The surface the binder covered was a largely helical face of an ANTAR domain-containing protein from Aneurinibacillus danicus. Arginines were scattered across it among polar and nonpolar side chains, and one more sat in an adjoining loop.

Here is the target: MDMTKEIHQLKIRLKERKVIDKAKEILAELKNISLAEAYQMLRLKAMSDRQSIETVSRSIVTAYDLIQIEKGKSKNHS

And here is the starting binder, an antibody Fv: VH: EVQLVESGGGLVQPGGSLRLSCAASGFTNKYIILDWVRQAPGKGLEWVADVNVSTLSTIYNQRFKGRFTLSVDRSKNTLYLQMNSLRAEDTAVYYCARIDVKTMSLVYWGQGTLVTVSS VL: DIQMTQSPSSLSASVGDRVTITCKASQDIYDDLAWYQQKPGKAPKLLIYSASSLQTGVPSRFSGSGSGTDFTLTISSLQPEDFATYYCQQDFQLPFTFGQGTKVEIK

Modelled complex:
Amino acid sequence: MDMTKEIHQLKIRLKERKVIDKAKEILAELKNISLAEAYQMLRLKAMSDRQSIETVSRSIVTAYDLIQIEKGKSKNHS
Amino acid sequence: EVQLVESGGGLVQPGGSLRLSCAASGFTNKYIILDWVRQAPGKGLEWVADVNVSTLSTIYNQRFKGRFTLSVDRSKNTLYLQMNSLRAEDTAVYYCARIDVKTMSLVYWGQGTLVTVSS
Amino acid sequence: DIQMTQSPSSLSASVGDRVTITCKASQDIYDDLAWYQQKPGKAPKLLIYSASSLQTGVPSRFSGSGSGTDFTLTISSLQPEDFATYYCQQDFQLPFTFGQGTKVEIK
């Protein structure tokens, strides 16, 4: 197996794992709950919607990044 | 208390069709996800498909290439598995099971119904 | 699809023995692993959910550990009713997949 292909596959998997972890941290912060409770919320939403937990997580991270861009703009002007 | 009773199993020839039923009781109307899991004789467990009964969203194991279809009759609290173009390798005990919200795991199982696909 | 690999495929043990069964996932599934017990002619029965949580009504001699890709089911003191086949299952993503099973037999 090409070592370059193996490294590429690993980078993809790490990126996906990070999005779930980011979503947990965002939910825990925003809702003032534990990381375990935040993960439970992600699983429940994924199960209810019949979507992957990665898809749910990506939506949360994307929405949070938009909010943080707004905060960054306010911080830069202040 | 949740109870699941499968029926509709039997002997069918290759290429034939069969519809399995799972009569379910003890539901709440929230987060009811029903599954079909099968087990070939002497073999392990294989997930077939599930449905969220509230939304009717279904997911299938791609291994079955569209030969199997779920449907739900809410008025009868019954899940159906329509199996078409049956093959010998579809011979198995078919279990109806339900995910428990607390555990998010398959807590409730029926006793299974045997499907035999043979000439 | 996430492949689940159990070890061993079978084992022989005596009543009172400590039994350990392992399960390896082909990718990180966090703690989203369940263990089931199945006796001949019966439906599977949930023992452990979320890798380490004991299901209601399951004896405390059963325990689960691990996270990520490597998981273990332990029976601390095997009883006559524990001779069965054990399956791990990931419930992290669809399609849900099971290990091939571990048959625990009386020595």
């Amino acid at each position: 197996m090409d070592m370059t292909k193996e490294i590429h596959q690993l980078k993809i998997r790490l990126k996906e794992r990070k999005v779930i972890d980011k979503a947990k941290e965002i939910l825990a912060e925003l809702k003032n709950i534990s990381l375990a409770e935040a993960y439970q919320m992600l699983r429940l939403k994924a199960m209810s919607d019949r979507q992957s937990i990665e898809t749910v997580s990506r939506s949360i991270v994307t929405a949070y990044d938009l909010i943080q861009i707004e905060k960054g703009k306010s911080k830069n002007h202040s | 208390e949740v109870q699941l009773v499968e029926s509709g199993g039997g002997l069918v020839q290759p290429g034939g069709s069969l519809r399995l039923s799972c009569a379910a009781s003890g539901f709440t109307n929230k987060y009811i996800i029903l599954d079909w899991v099968r087990q070939a004789p002497g073999k392990g467990l294989e997930w077939v498909a599930d449905v969220n009964v509230s939304t009717l969203s279904t997911i299938y194991n791609q291994r079955f290439k569209g030969r199997f279809t779920l449907s739900v009759d809410r008025s009868k609290n019954t899940l159906y598995l329509q199996m078409n173009s049956l093959r010998a390798e579809d011979t198995a005990v078919y279990y109806c099971a339900r995910i428990d919200v607390k555990t998010m795991s398959l807590v409730y199982w029926g006793q299974g119904t045997l499907v035999t696909v043979s000439s | 699809d996430i492949q689940m690999t159990q070890s061993p495929s079978s084992l022989s043990a005596s009543v009172g023995d400590r039994v350990t069964i392992t399960c390896k996932a082909s990718q990180d599934i966090y703690d989203d692993l369940a263990w089931y017990q199945q006796k001949p002619g019966k439906a599977p029965k949930l023992l452990i959910y979320s890798a380490s949580s004991l299901q209601t009504g399951v004896p405390s001699r059963f325990s689960g550990s691990g996270s990520g890709t490597d998981f273990t089911l332990t029976i601390s003191s095997l009883q006559p009713e524990d001779f069965a086949t054990y399956y791990c299952q990931q419930d992290f993503q669809l399609p849900f997949t099971f290990g091939q099973g571990t048959k625990v037999e009386i020595k």

Every structure and every change in binding came from a computational model judging predicted interfaces, and nothing was measured. H: marks heavy-chain residues, L: marks light-chain residues, and unprefixed residues are the target's. Numbering runs sequentially along each chain. Each candidate was one swap in the best design so far, initially the starting Fv.

## Candidate 1

We begin with L:Y30→K, in CDR-L1. The starting Fv could not be placed reliably on the target, so the tyrosine had no known partners. Following the swap, the complex was predicted to be less stable. Its placement stayed uncertain, leaving no contacts to explain why.

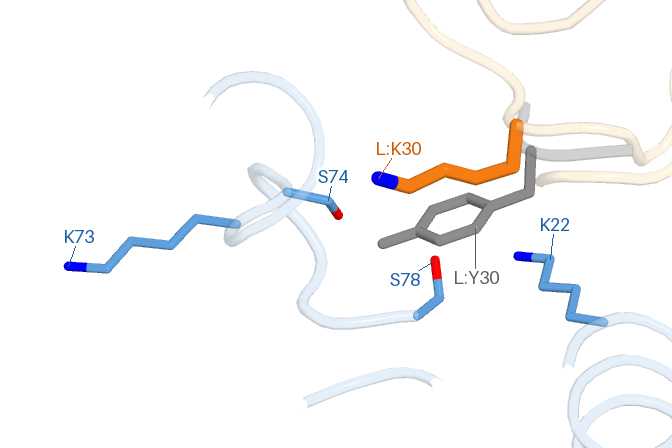
L:Y30→K near K22, K73, S74 and S78, with the old binder laid onto the new pose; the old side chain is gray, the new one orange and target residues blue. Throughout, dashed lines are the polar contacts of just the one model drawn; the text follows the consensus of the predictions, so the two can differ.

## Candidate 2

H:D50→E lengthened an acidic side chain in CDR-H2 whose partners were likewise unknown. The computed verdict was a loss. The charge was unchanged, but without a trustworthy structure we cannot say why the extra length hurt.

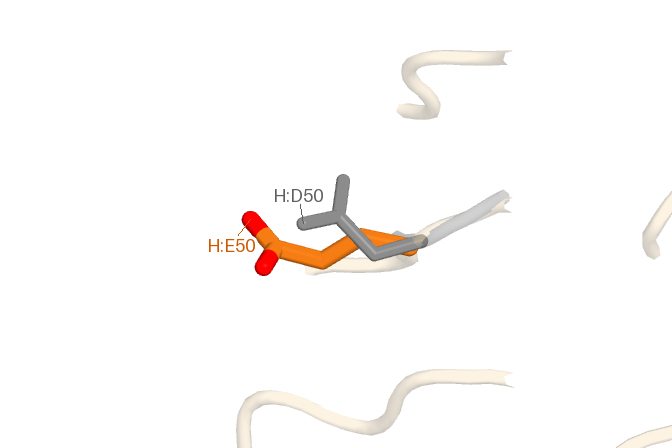
H:D50→E, with the old binder laid onto the new pose and no target residue close enough to draw.

## Candidate 3

L:D28→S replaced a CDR-L1 aspartate, its contacts also unresolved, with a small neutral residue. Predicted engagement of the target waned. This variant could not be positioned reliably either, so the cause stayed open and the starting Fv remained the best design so far.

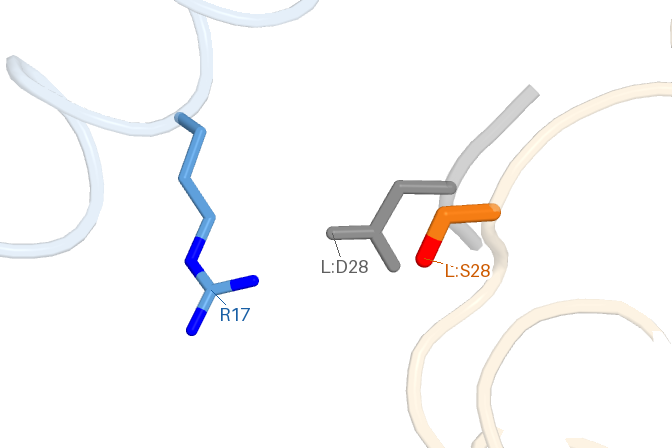
L:D28→S beside R17.

## Candidate 4

H:N52→K put a long, positive side chain in CDR-H2, where the asparagine had no established contacts. With this swap, affinity was expected to rise, and it was carried forward.

Now there was a credible interface. The lysine hydrogen-bonded to the side chain and backbone of S48 and lay against S48 and R50. Its reach probably let it anchor this loop where the helix ends.

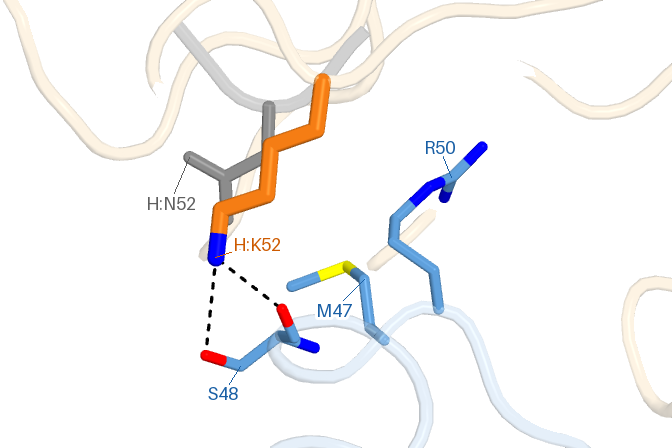
H:N52→K with M47, S48 and R50.

## Candidate 5

L:F92→Y added a hydroxyl to a CDR-L3 ring that rested against I20, I53 and E54. The modelled complex became far less stable, and the binder lost its defined placement. Two isoleucines make a greasy neighbourhood, which may have offered the hydroxyl neither room nor a partner.

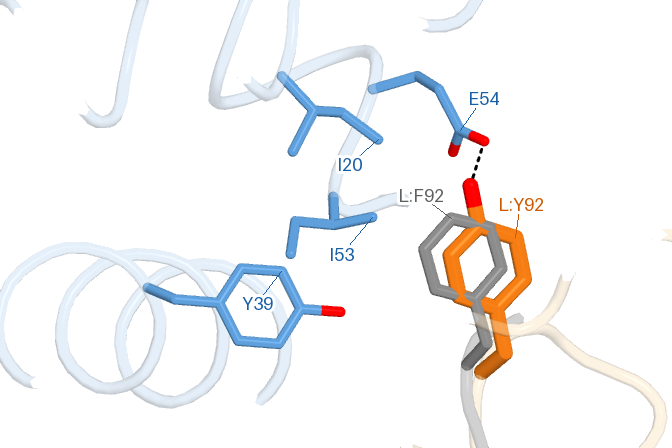
L:F92→Y with I20, Y39, I53 and E54.

## Candidate 6

H:S57→R replaced a small CDR-H2 residue that touched R50. The predicted verdict was a heavy loss. No dependable arrangement emerged, but a bulky positive group beside the target's own arginine would plausibly bring both crowding and repulsion.

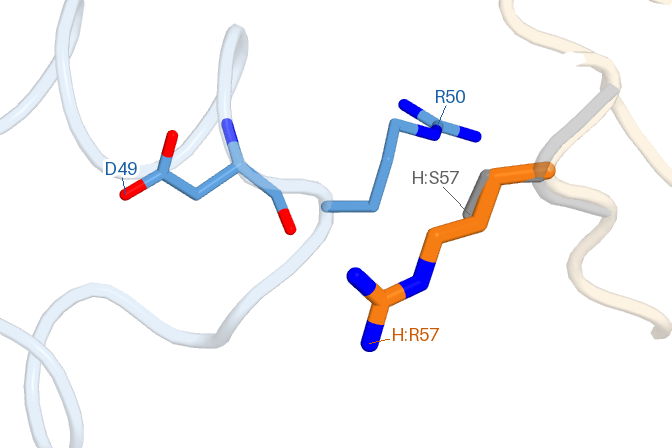
H:S57→R near D49 and R50, with the variant laid onto the earlier design's pose.

## Candidate 7

With L:D28→F, an aromatic ring replaced an aspartate that by now lay against R17 and formed a salt bridge with it. Computed engagement intensified, and this became the best design so far.

The salt bridge was gone, but the ring still contacted R17, and elsewhere H:S57 gained a backbone hydrogen bond to R50. Exposed salt bridges often contribute little, whereas a flat ring can cover an arginine's stalk or its planar charged head. That may have been the better bargain.

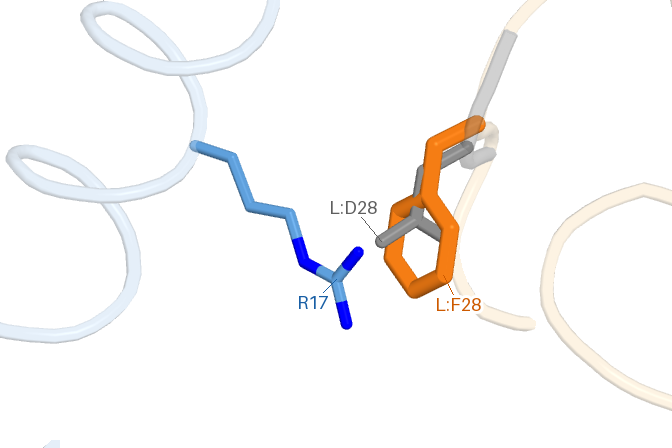
L:D28→F beside R17.

## Candidate 8

H:D50→T removed an aspartate that now held R50 through a salt bridge and a backbone hydrogen bond. Carrying threonine, the binder was expected to lose much of its affinity, and it no longer settled in a clear position. Threonine cannot balance the arginine's charge. Since glutamate had also fared worse, in the starting Fv, geometry probably mattered too.

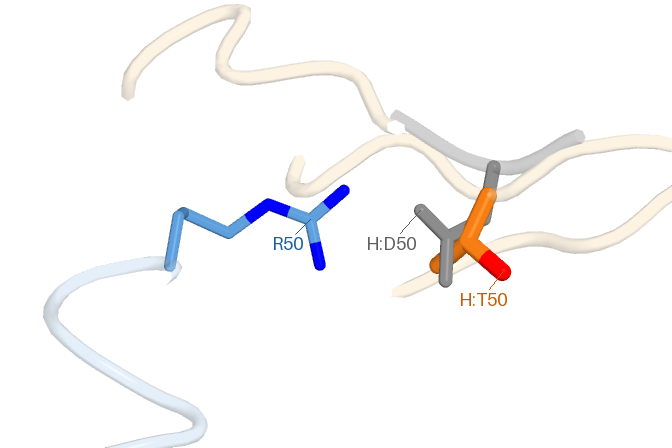
H:D50→T beside R50, with the variant laid onto the earlier design's pose.

## Candidate 9

L:F92→Y came up again, now alongside L:F28, with the phenylalanine touching I20 and I53. The complex was predicted to be less stable, by a smaller margin than before.

This time the contacts could be read. Tyrosine kept I53 but lost I20, and the H:S57 backbone bond to R50 disappeared. Both attempts suggested that this nonpolar patch preferred an unadorned ring.

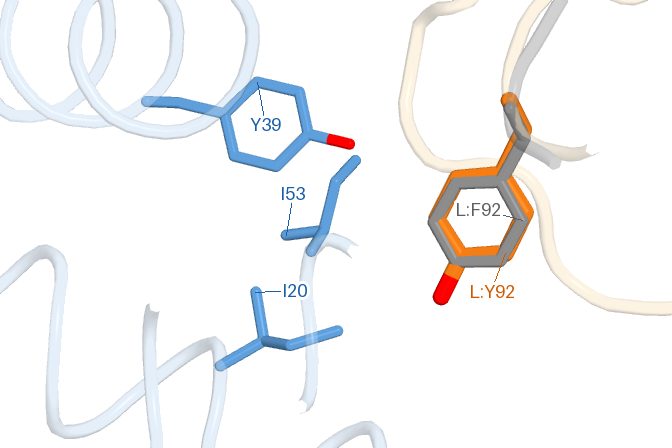
L:F92→Y with I20, Y39 and I53.

## Candidate 10

L:Y30→I replaced a tyrosine that sat against I20 and Y39 while hydrogen-bonding to D21 and the backbone of R17. The model's verdict was a large loss, with no reliable docking left. Isoleucine is hydrophobic, but it has neither the ring's breadth nor a hydroxyl, and the site seemed to use both.

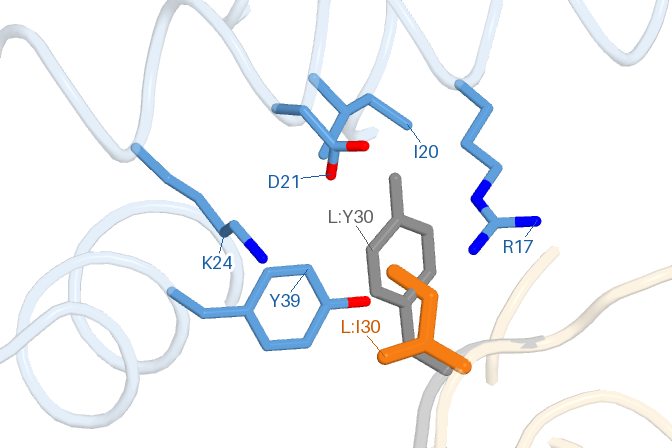
L:Y30→I with R17, I20, D21, K24 and Y39, the variant laid onto the earlier design's pose.

## Candidate 11

L:F28→M exchanged the ring lying on R17 for a flexible nonpolar chain. Predicted engagement waned sharply, and the binder's position became uncertain. Hydrophobicity alone was apparently not enough. Neither methionine nor the earlier serine offered the arginine a flat face or an opposite charge.

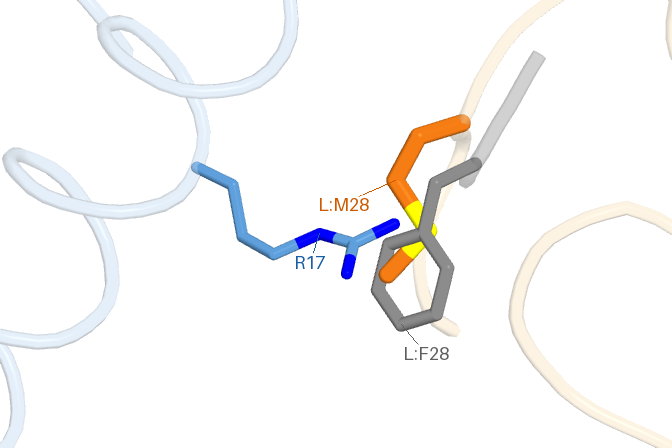
L:F28→M beside R17.

## Candidate 12

H:M104→Q made a CDR-H3 residue polar where it had nestled against Q40, R43 and M47. With glutamine there, affinity was expected to fall.

The new side chain hydrogen-bonded to Q40 and touched R43, L44 and M47, while H:S57 lost its backbone bond to R50. An added hydrogen bond need not be a net gain: tucking an amide beside leucine and methionine may have cost more in lost hydration than the bond repaid.

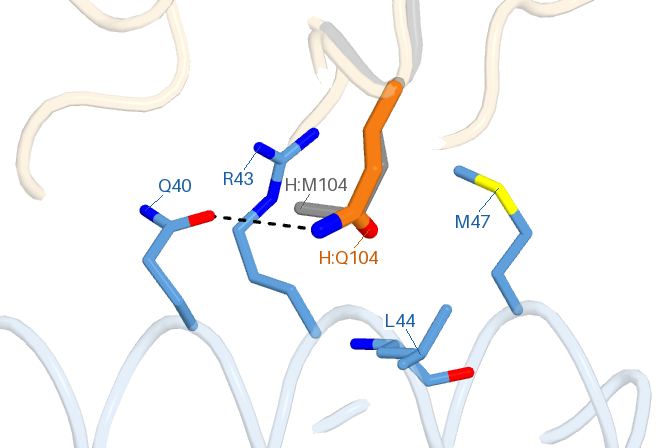
H:M104→Q with Q40, R43, L44 and M47.

## Candidate 13

L:Y30→T put a short, hydroxyl-bearing residue in place of the tyrosine contacting R17, I20, D21 and Y39. The computed complex was much less stable and had no well-defined arrangement. Threonine's hydroxyl sits close to the main chain, probably too far back to make the tyrosine's bonds.

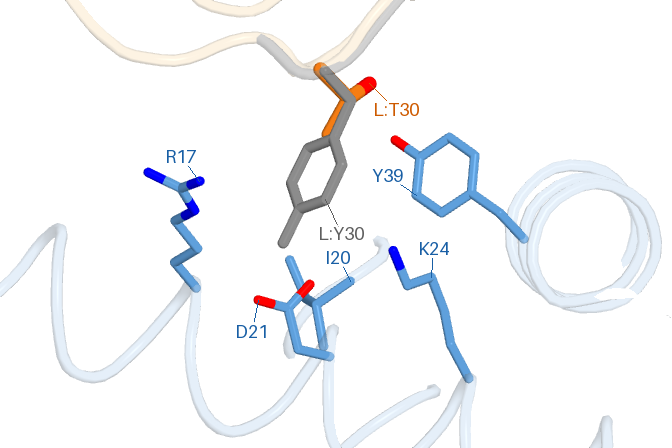
L:Y30→T with R17, I20, D21, K24 and Y39, the variant laid onto the earlier design's pose.

## Candidate 14

H:I99→H changed a CDR-H3 residue that leaned on M47. The predicted verdict was about neutral, and the swap was not kept.

Histidine only grazed M47. Elsewhere, L:Y30 gained packing against R17 and L:S50 a hydrogen bond to R43, while L:D91 lost a backbone bond to R43. These shifts may have cancelled out, or the isoleucine may have contributed little.

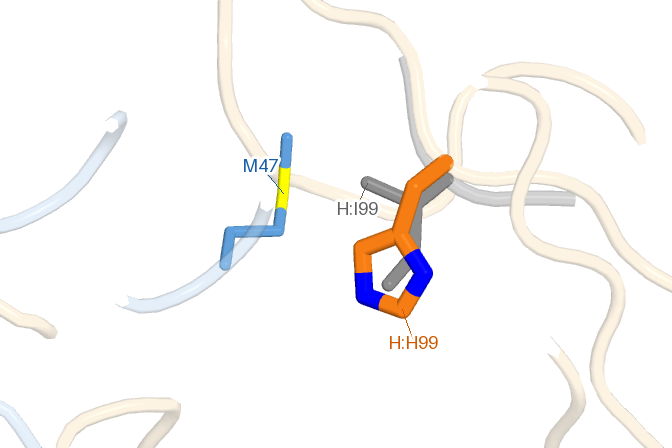
H:I99→H beside M47.

## Candidate 15

H:D50→G stripped the side chain from the aspartate paired with R50. Modelled engagement dropped steeply, and the Fv could not be placed with confidence. Glycine removes the charge and loosens the backbone. Together with threonine and glutamate, it pointed to a need for a short acid here.

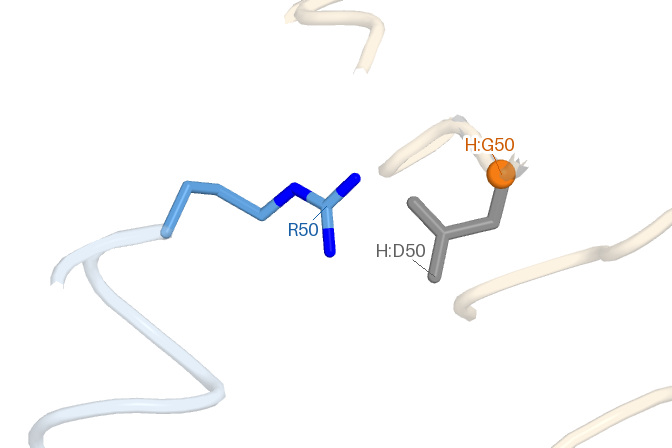
H:D50→G beside R50, with the variant laid onto the earlier design's pose.

## Candidate 16

L:D31→I replaced a CDR-L1 aspartate that had no consistent contact with the target. The binder's affinity was predicted to rise, making this the best design so far.

Isoleucine settled against Y39, and L:S50 gained hydrogen bonds to Q40 and R43. The heavy chain gave up some contacts: H:I33 with M47, the H:K52 bond to the S48 side chain, and H:S57's packing against R50. Trading an idle charge for nonpolar contact with a ring probably outweighed those losses.

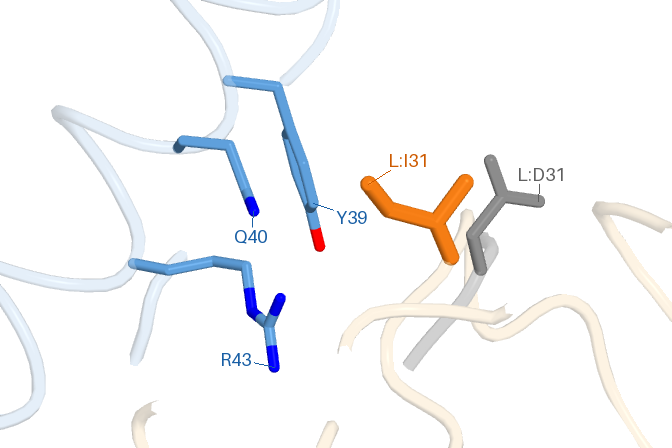
L:D31→I with Y39, Q40 and R43.

## Candidate 17

L:Y30→I returned, now next to L:I31. The tyrosine lay against R17, I20, D21 and Y39, and still hydrogen-bonded to D21 and the R17 backbone. Following the swap, the predicted complex was far less stable.

Isoleucine retained only I20 and Y39, with neither hydrogen bond. Also lost were the H:S57 backbone bond to R50, the H:V101 contact with M47 and the L:S50 bond to Q40. The tyrosine seemed to help seat the whole Fv, a role that lysine and threonine had not filled either.

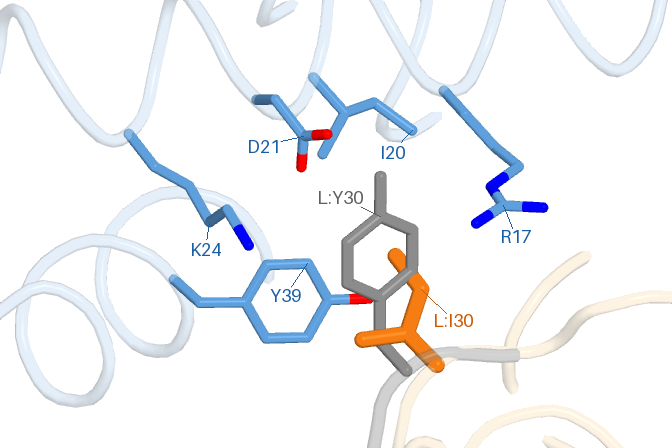
L:Y30→I with R17, I20, D21, K24 and Y39.

## What the target wanted

The best design overall was candidate 16, carrying H:N52→K/L:D28→F/L:D31→I. It was predicted to bind far better than the starting Fv, with a confidently modelled interface.

Here is its sequence: VH: EVQLVESGGGLVQPGGSLRLSCAASGFTNKYIILDWVRQAPGKGLEWVADVKVSTLSTIYNQRFKGRFTLSVDRSKNTLYLQMNSLRAEDTAVYYCARIDVKTMSLVYWGQGTLVTVSS VL: DIQMTQSPSSLSASVGDRVTITCKASQFIYIDLAWYQQKPGKAPKLLIYSASSLQTGVPSRFSGSGSGTDFTLTISSLQPEDFATYYCQQDFQLPFTFGQGTKVEIK

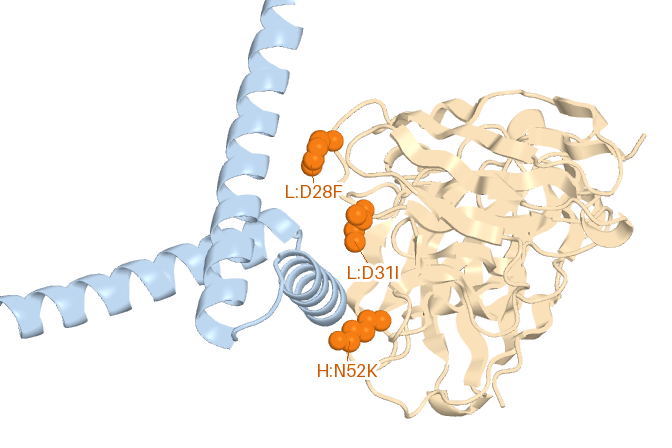
The whole final complex, with the target pale blue, the binder pale orange and the side chains that differ from the start as orange spheres.

On the light chain, the predictions favored aromatic residues with distinct jobs: phenylalanine at L:28 against R17, tyrosine at L:30 for both packing and hydrogen bonds to D21 and the R17 backbone, and phenylalanine at L:92 on I20 and I53. Beside them, nonpolar isoleucine at L:31 suited Y39.

On the heavy chain, they favored aspartate at H:50 to pair with R50, lysine at H:52 to reach the S48 backbone, small serine at H:57 beside R50, and methionine at H:104 against R43, L44 and M47. H:99 tolerated histidine.

Other contacts were never tested by a swap. L:D32 and L:D91 formed salt bridges with R43, L:S50 bonded to Q40 and R43, L:Q27 bonded to R13, H:I59 touched R50, and H:V101 touched M47.

The predictions argued against giving up the rings at L:28 and L:30, adding polar groups at L:92 or H:104, lengthening or removing the H:50 acid, and putting a bulky positive residue at H:57. Nor did they favor acids everywhere on this arginine-rich face: aspartate was preferred opposite R50, but a ring did better against R17.